# Antibody variants against MshK

The target is the MSHA biogenesis protein MshK from Vibrionaceae.

Target sequence: MGGSGGGYTPSGSNTECRRLEFQANLNSPQAAIAALNVGDLLPVVLQQRVVTVLHNGSPIGSITGPRIQRLVSCIENGYSYEAEVVFVSGGTCAVMVRCDE

Starting antibody Fv, numbered sequentially along each chain: VH: QVQLVQSGAEVKKPGASVKVSCKASGYGFTRHAFHWVRQAPGQGLEWMGRIYTKKGKTKYAPRLQDRVTMTRDTSTSTVYMELSSLRSEDTAVYYCARNDRSIDTMDYWGQGTTVTVSS VL: DVVMTQSPLSLPVTLGQPASISCKSSQSLLDSDGINLLNWFQQRPGQSPRRLIYEASNRDSGVPDRFSGSGSGTDFTLKISRVEAEDVGVYYCMQNLEDQATFGQGTRLEIK

The two are predicted to dock like this:
Amino acid sequence: MGGSGGGYTPSGSNTECRRLEFQANLNSPQAAIAALNVGDLLPVVLQQRVVTVLHNGSPIGSITGPRIQRLVSCIENGYSYEAEVVFVSGGTCAVMVRCDE
Amino acid sequence: QVQLVQSGAEVKKPGASVKVSCKASGYGFTRHAFHWVRQAPGQGLEWMGRIYTKKGKTKYAPRLQDRVTMTRDTSTSTVYMELSSLRSEDTAVYYCARNDRSIDTMDYWGQGTTVTVSS
Amino acid sequence: DVVMTQSPLSLPVTLGQPASISCKSSQSLLDSDGINLLNWFQQRPGQSPRRLIYEASNRDSGVPDRFSGSGSGTDFTLKISRVEAEDVGVYYCMQNLEDQATFGQGTRLEIK
């Protein structure tokens, strides 16, 4: 069953969460992105409803964009996501967000 | 090329267990979940469950949940399906199928493993 | 459980003629993006299933254009515009909206 206040809740661990995948630039990237390499897999967590990417347990940036409400809802419903580094240069880091179950 | 190669045919007695393997090659094993689907003689396809290979999470068909266990071994790129307390109606061809990550349905199938349960 | 009901269950067709297979689900298969999570698989005699159609109307790679899927919500159709001998087999619809996937009973296509 779906439905909840403030967001979409997929019915029965819905395919929308399982196949949610998109590229994003990290917002508010921390200096530690300089240590990342393309292909690195970083945890994606929800901290106070902000989707946060961690490196060695510390926030390294956040994710926003058109898919964020669905991503937040899916994380709240128990799905796990990871961010794969696809580009890092000059203080910019782009990741591919995908379900890591 | 992606290949899914399953273990050979099995003959079992009622009450026994069977464990079928499915070895994957040709792609990054932990990037795809696997389905198990069975087909009794002359019957349609029945979805048994899905296993995610990275963390090993499973979802089983409710009808089979008490008897089925799915596992994986990332070092050998192999998924397993074990069905316990076998009955004659468990006689079927058992298929593994790779989940297409972007579409979330089966894109490659193993050749099938015949399991016969007879007294 | 989402119940998928196919009709007909047996479909004899003359070579070169069209074929149409119906699949009905017990609940809507539209996701929140308006995508129909309905798939068609083909199983030729003695072979493993093969995906034909995904998301109701998209042909999988390598599927001939004589196969087409249509429908929305609860009612879906697979059509073969001109049946060929290689099309003999059983056709299954399947939903992947819910975590538990479910198949229709299958439609056996035969050349008469």
């Amino acid at each position: 069953m779906g439905g909840s206040g403030g967001g979409y809740t997929p019915s029965g661990s819905n395919t929308e969460c399982r196949r949610l995948e998109f590229q994003a630039n990290l917002n508010s990237p921390q200096a530690a992105i300089a240590a990342l390499n393309v292909g690195d897999l970083l945890p994606v967590v929800l901290q106070q409803r902000v989707v946060t990417v961690l490196h060695n347990g510390s926030p390294i940036g956040s994710i926003t964009g058109p898919r964020i409400q669905r991503l937040v809802s899916c994380i709240e419903n128990g799905y796990s996501y990871e961010a794969e580094v696809v580009f890092v240069s000059g203080g910019t880091c782009a990741v591919m967000v995908r379900c890591d179950e | 090329q992606v290949q899914l190669v399953q273990s050979g045919a099995e003959v079992k007695k009622p009450g026994a267990s069977v464990k079928v393997s499915c070895k994957a090659s040709g792609y990054g094993f932990t990037r795809h979940a696997f389905h198990w689907v069975r087909q009794a003689p002359g019957q349609g396809l029945e979805w048994m469950g899905r296993i995610y290979t990275k963390k090993g999470k499973t979802k089983y068909a409710p009808r089979l949940q008490d008897r089925v266990t799915m596992t994986r071994d990332t070092s050998t790129s192999t998924v397993y399906m074990e069905l316990s307390s076998l009955r004659s109606e468990d006689t079927a061809v058992y298929y593994c199928a790779r989940n297409d990550r972007s579409i979330d349905t089966m894109d490659y199938w193993g050749q099938g493993t015949t399991v016969t349960v007879s007294s | 459980d989402v119940v998928m009901t196919q009709s007909p269950l047996s479909l004899p067709v003359t070579l070169g003629q069209p074929a149409s297979i119906s699949c009905k689900s017990s609940q809507s298969l539209l996701d929140s993006d308006g995508i129909n999570l309905l798939n068609w698989f083909q199983q030729r005699p003695g072979q493993s299933p093969r995906r034909l159609i995904y998301e109701a109307s998209n042909r999988d790679s390598g599927v001939p254009d004589r196969f087409s899927g249509s429908g929305s919500g609860t009612d879906f159709t697979l059509k073969i515009s001109r049946v060929e001998a290689e099309d003999v087999g059983v056709y299954y619809c399947m939903q992947n909206l819910e975590d538990q996937a479910t198949f229709g009973q299958g439609t056996r296509l035969e050349i008469k």

All structures and binding effects here are predicted by computation, not measured in a laboratory.

## Heavy-chain R50I + Y52F

How does heavy-chain R50I + Y52F compare with the starting design?

It is predicted to diminish binding. In the start, heavy-chain Y52 rests against target R18 and E101, while heavy-chain R50 sits near the like-charged R18. The mutations remove that charge and the tyrosine hydroxyl, but the variant has no reliable pose to show which matters. The start remains the running best.

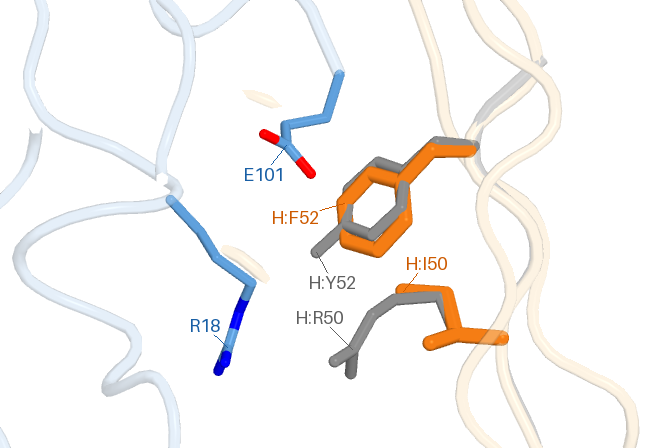
Heavy-chain R50I + Y52F is laid onto the earlier pose near target R18 and E101, with old side chains gray, new ones orange and target residues blue. The close-ups each come from a single predicted structure, whose polar contacts are dashed; the discussion ignores those that don't recur across predictions.

## Heavy-chain S102I + light-chain D31E

What follows from heavy-chain S102I + light-chain D31E?

The variant underperforms in silico and is dropped. Heavy-chain S102 only grazes target R19, whereas light-chain D31 forms a salt bridge with it, close to target E16. A longer acid may fit poorly between those opposite charges, though the new contacts are uncertain and either mutation could be responsible.

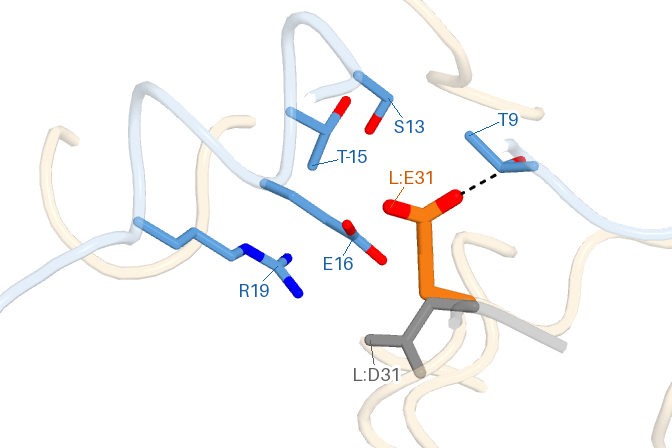
Light-chain D31E is shown with target T15, E16 and R19.

## Heavy-chain R31D + light-chain D33W

How does heavy-chain R31D + light-chain D33W fare?

The calculation disfavors it, so neither mutation is kept. Reversing the heavy-chain charge should ease repulsion from target R98, but tryptophan cannot replace the salt bridges from light-chain D33 to target R67 and R70. That loss may dominate, although no dependable pose confirms it.

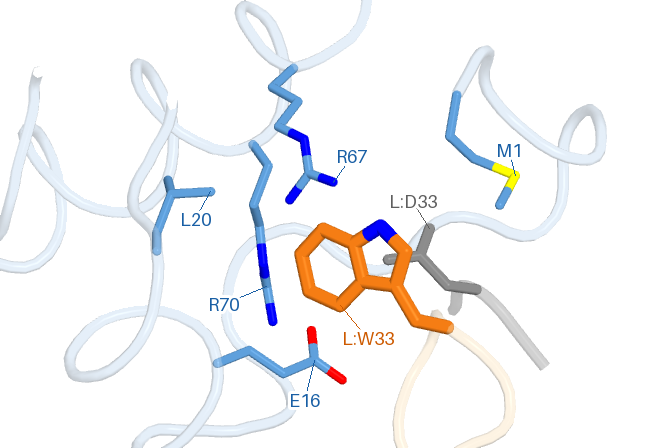
Light-chain D33W appears beside target E16, R67 and R70.

## Light-chain N96L

What does light-chain N96L do alone?

It is expected to reduce affinity and is set aside. The CDR-L3 asparagine only brushes target T15 and R18, and the variant cannot be placed with confidence, so the contacts leave this result unexplained.

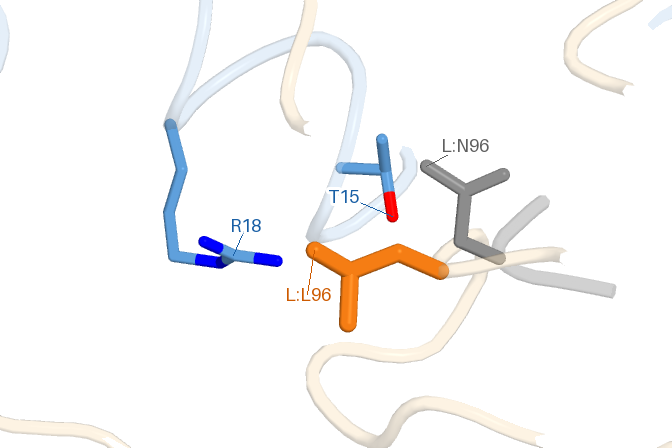
Light-chain N96L is drawn with target T15 and R18.

## Heavy-chain S102K + light-chain D99F

What is the effect of heavy-chain S102K + light-chain D99F?

The pair is predicted to boost binding and becomes the running best. Light-chain position 99 trades a salt bridge with target R18 for packing against target N14. Heavy-chain K102, like the serine, hardly reaches target R19.

The antibody also shifts: heavy-chain Y52 and K55 settle against target D100, Y52 hydrogen-bonds to it, and K55 loses its hydrogen bond to target S80. The gain may come from this repositioning, and neither mutation can claim it alone.

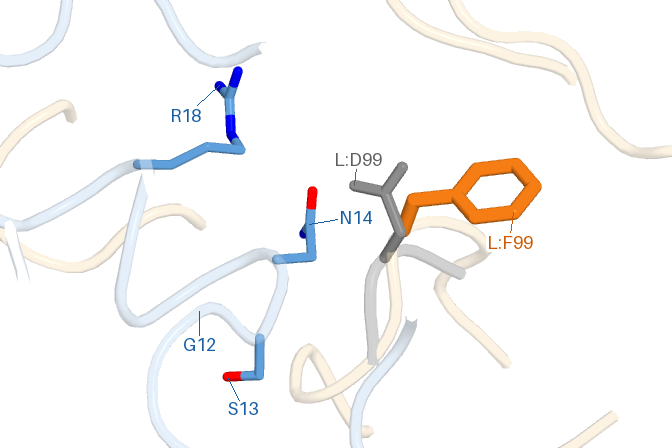
Light-chain D99F is shown near target N14 and R18.

## Heavy-chain N99F + light-chain S28N

Where does heavy-chain N99F + light-chain S28N stand against the running best?

It underperforms by a wide margin in silico and is discarded. Heavy-chain N99 makes only glancing contact with target R18, and light-chain S28 has no steady partner. With no trustworthy pose for the variant, the contacts do not explain the drop.

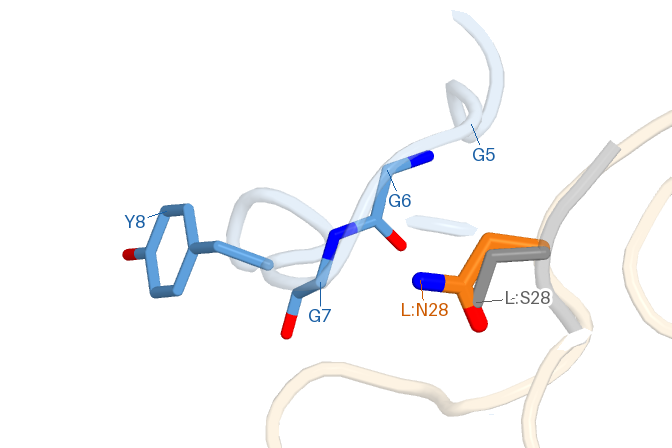
Light-chain S28N is overlaid on the earlier pose near target G5, G6, G7 and Y8.

## Heavy-chain K102D + light-chain D31H

What happens with heavy-chain K102D + light-chain D31H?

The combination is predicted to be very harmful and is not kept. Heavy-chain K102 is peripheral, but light-chain D31 pairs with target R19, and a mostly neutral histidine would probably lose that salt bridge. The variant's placement is uncertain, and the new heavy-chain acid may also contribute.

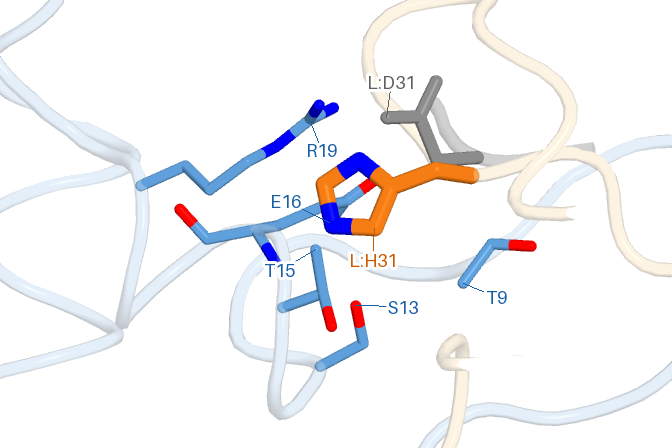
Light-chain D31H is laid onto the earlier pose beside target E16 and R19.

## Heavy-chain Y52R + D104N

How does the design respond to heavy-chain Y52R + D104N?

The calculation strongly disfavors it, and the running best stands. Heavy-chain D104 hydrogen-bonds to target T15, lies against R18 and R19 in the same helix, and forms a salt bridge with R18. Neutral asparagine cannot keep that bridge, a plausible cause. However, heavy-chain Y52's contacts with target D100 and E101 are also at stake, and no reliable pose emerges.

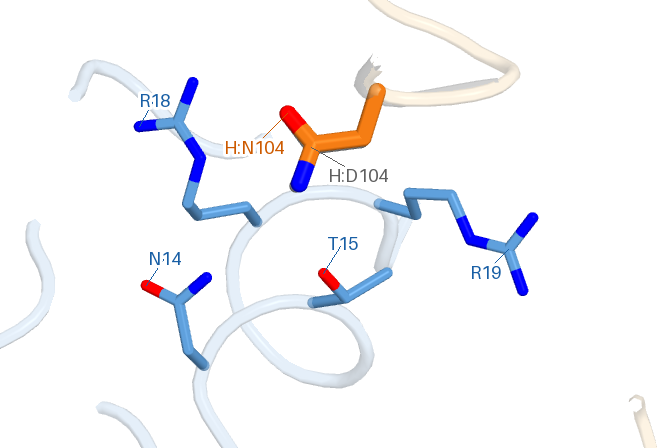
Heavy-chain D104N is overlaid on the earlier pose with target T15, R18 and R19.

## Light-chain Q27H

What comes of light-chain Q27H?

It is predicted to be harmless but offers no advantage, so it is not adopted. Neither side chain touches the target steadily. A hydrogen bond appears between heavy-chain R50 and the backbone of target E101, without evident benefit.

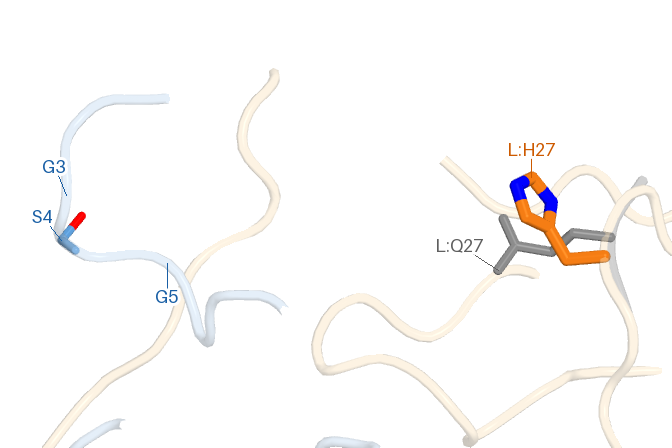
Light-chain Q27H appears with target G3, S4 and G5.

## Light-chain L37N

How does light-chain L37N perform?

It is expected to enhance affinity and joins the running best. The CDR-L1 leucine leans on target T15, whereas asparagine hydrogen-bonds to target R19, suggesting that a short polar group suits this charged helix. Target T15 gains a backbone hydrogen bond with light-chain L97 while losing contacts with light-chain N96 and heavy-chain D104.

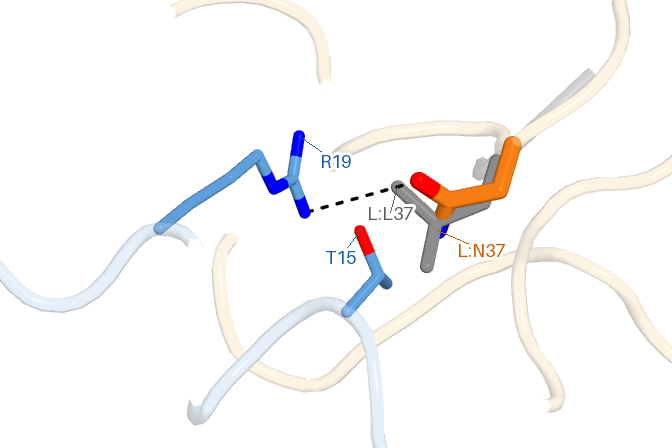
Light-chain L37N is shown with target T15 and R19.

## Heavy-chain Y52G + light-chain F99D

What is the result of heavy-chain Y52G + light-chain F99D?

This variant outperforms the running best in silico and replaces it. The restored light-chain aspartate keeps the packing against target N14, regains the salt bridge with target R18 and hydrogen-bonds to target Y79.

Glycine gives up nearly all of the tyrosine's contact with target D100 and E101, and the pose shifts. Target E101 now meets heavy-chain A33, forms a salt bridge with heavy-chain R50 and bonds backbone to backbone with heavy-chain K55, while heavy-chain K54 and K57 lose salt bridges. Removing the ring may make room for E101, though the two mutations are not tested separately.

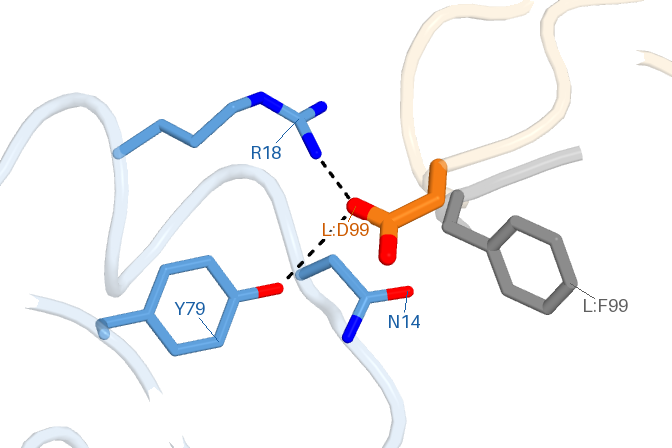
Light-chain F99D is drawn with target N14, R18 and Y79.

## Heavy-chain R101T + K102S

How does heavy-chain R101T + K102S compare?

Predicted binding is about the same, and the running best stays. Threonine removes a positive charge near target R98, both new side chains merely skim target R19, and heavy-chain D104 loses its packing there. Neither basic residue seems essential.

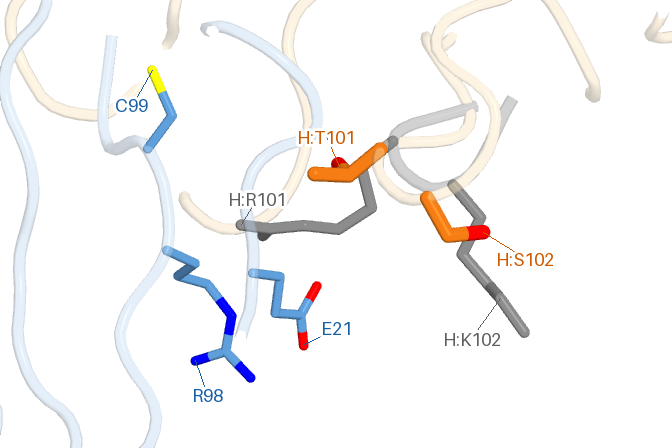
Heavy-chain R101T + K102S is shown near target E21, R98 and C99.

## Heavy-chain G52M + R101S

What does heavy-chain G52M + R101S do?

The pair is predicted to be harmful and is dropped. Serine only grazes target R19, much as threonine does at that position. Methionine presses against target E101, which loses its contacts with heavy-chain A33, R50 and K55. Renewed bulk at heavy-chain position 52 therefore seems the likelier cause.

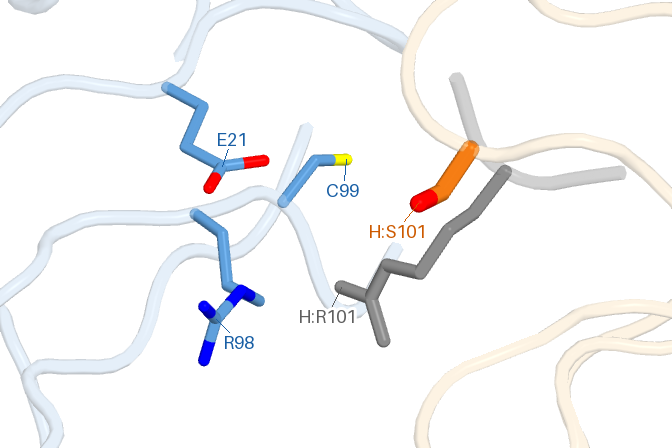
Heavy-chain R101S appears with target E21, R98 and C99.

## Heavy-chain A33V + R101K

Where does heavy-chain A33V + R101K land?

The calculation rates it about level with the running best, which is retained. Valine rests against target E101 just as alanine does. Lysine avoids arginine's close approach to target R98 but scarcely touches target R19 and C99, so these conservative swaps seem to alter little.

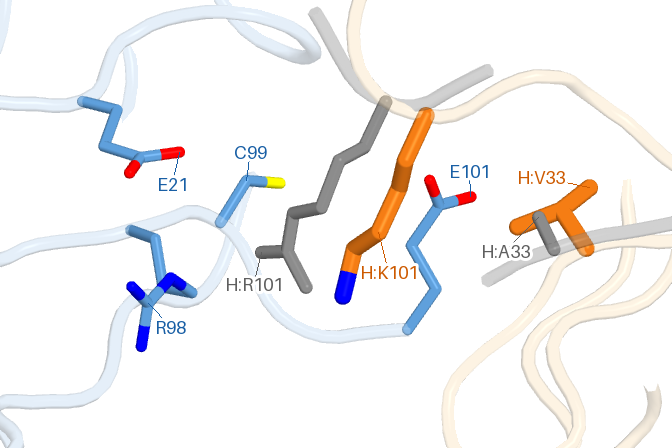
Heavy-chain A33V + R101K is drawn with target R98, C99 and E101.

## Heavy-chain K55R + light-chain N37Q

How does heavy-chain K55R + light-chain N37Q turn out?

It is expected to reduce affinity and is not kept. Arginine preserves the salt bridge with target D100 but loses the backbone hydrogen bond with target E101. Glutamine lies against target T15, as leucine does, instead of bonding to target R19, which also loses its salt bridge with light-chain D33. Either longer side chain may upset the local geometry.

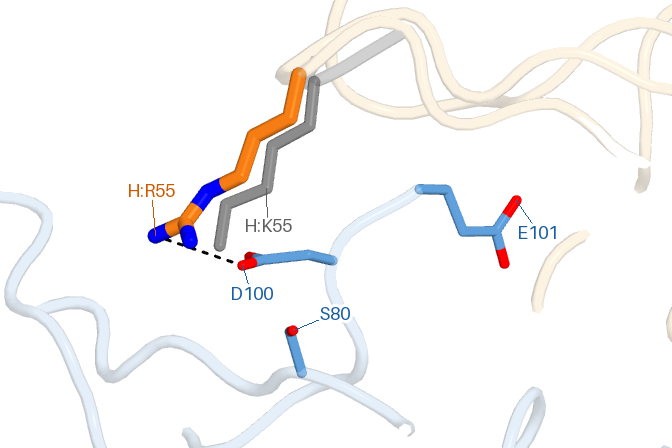
Heavy-chain K55R is shown with target S80, D100 and E101.

## The resulting design

The overall best carries heavy-chain Y52G + S102K and light-chain L37N. It far outperforms the start in silico, and its interface is predicted with moderate confidence.

Final sequence: VH: QVQLVQSGAEVKKPGASVKVSCKASGYGFTRHAFHWVRQAPGQGLEWMGRIGTKKGKTKYAPRLQDRVTMTRDTSTSTVYMELSSLRSEDTAVYYCARNDRKIDTMDYWGQGTTVTVSS VL: DVVMTQSPLSLPVTLGQPASISCKSSQSLLDSDGINNLNWFQQRPGQSPRRLIYEASNRDSGVPDRFSGSGSGTDFTLKISRVEAEDVGVYYCMQNLEDQATFGQGTRLEIK

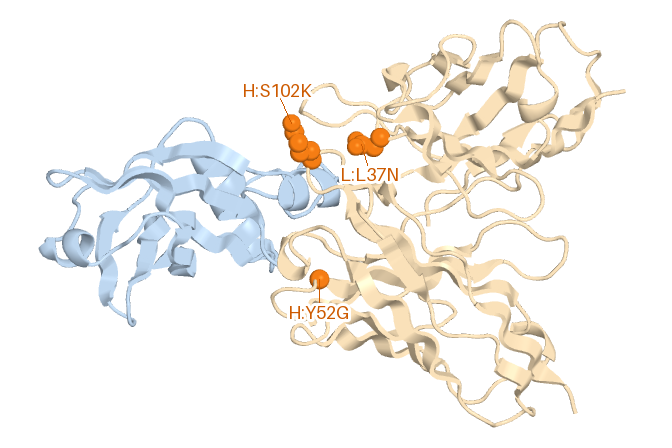
The final complex shows the target in pale blue and the antibody in pale orange, with side chains that differ from the start as orange spheres.

## What MshK wants from a binder

The predictions favor short acidic and polar side chains facing the target's helical arginines. Heavy-chain D104 and light-chain D99 pair with target R18, light-chain D31, D33 and N37 engage target R19, and light-chain S32 and D33 reach target R70. Light-chain position 99 also accommodates phenylalanine.

Opposite the target's acidic patch, they favor a basic CDR-H2, with heavy-chain K54, K55 and R50 meeting target E82, D100 and E101 respectively. Glycine at heavy-chain position 52 appears to let target E101 reach that loop's backbone. Heavy-chain positions 33, 101 and 102 and light-chain position 27 tolerate some variation.

The predictions argue against leucine at light-chain position 96. On the less certain evidence of paired mutations, they also discourage replacing heavy-chain D104 or light-chain D31 and D33, adding bulk at heavy-chain positions 52 and 99, and lengthening heavy-chain K55 or light-chain N37.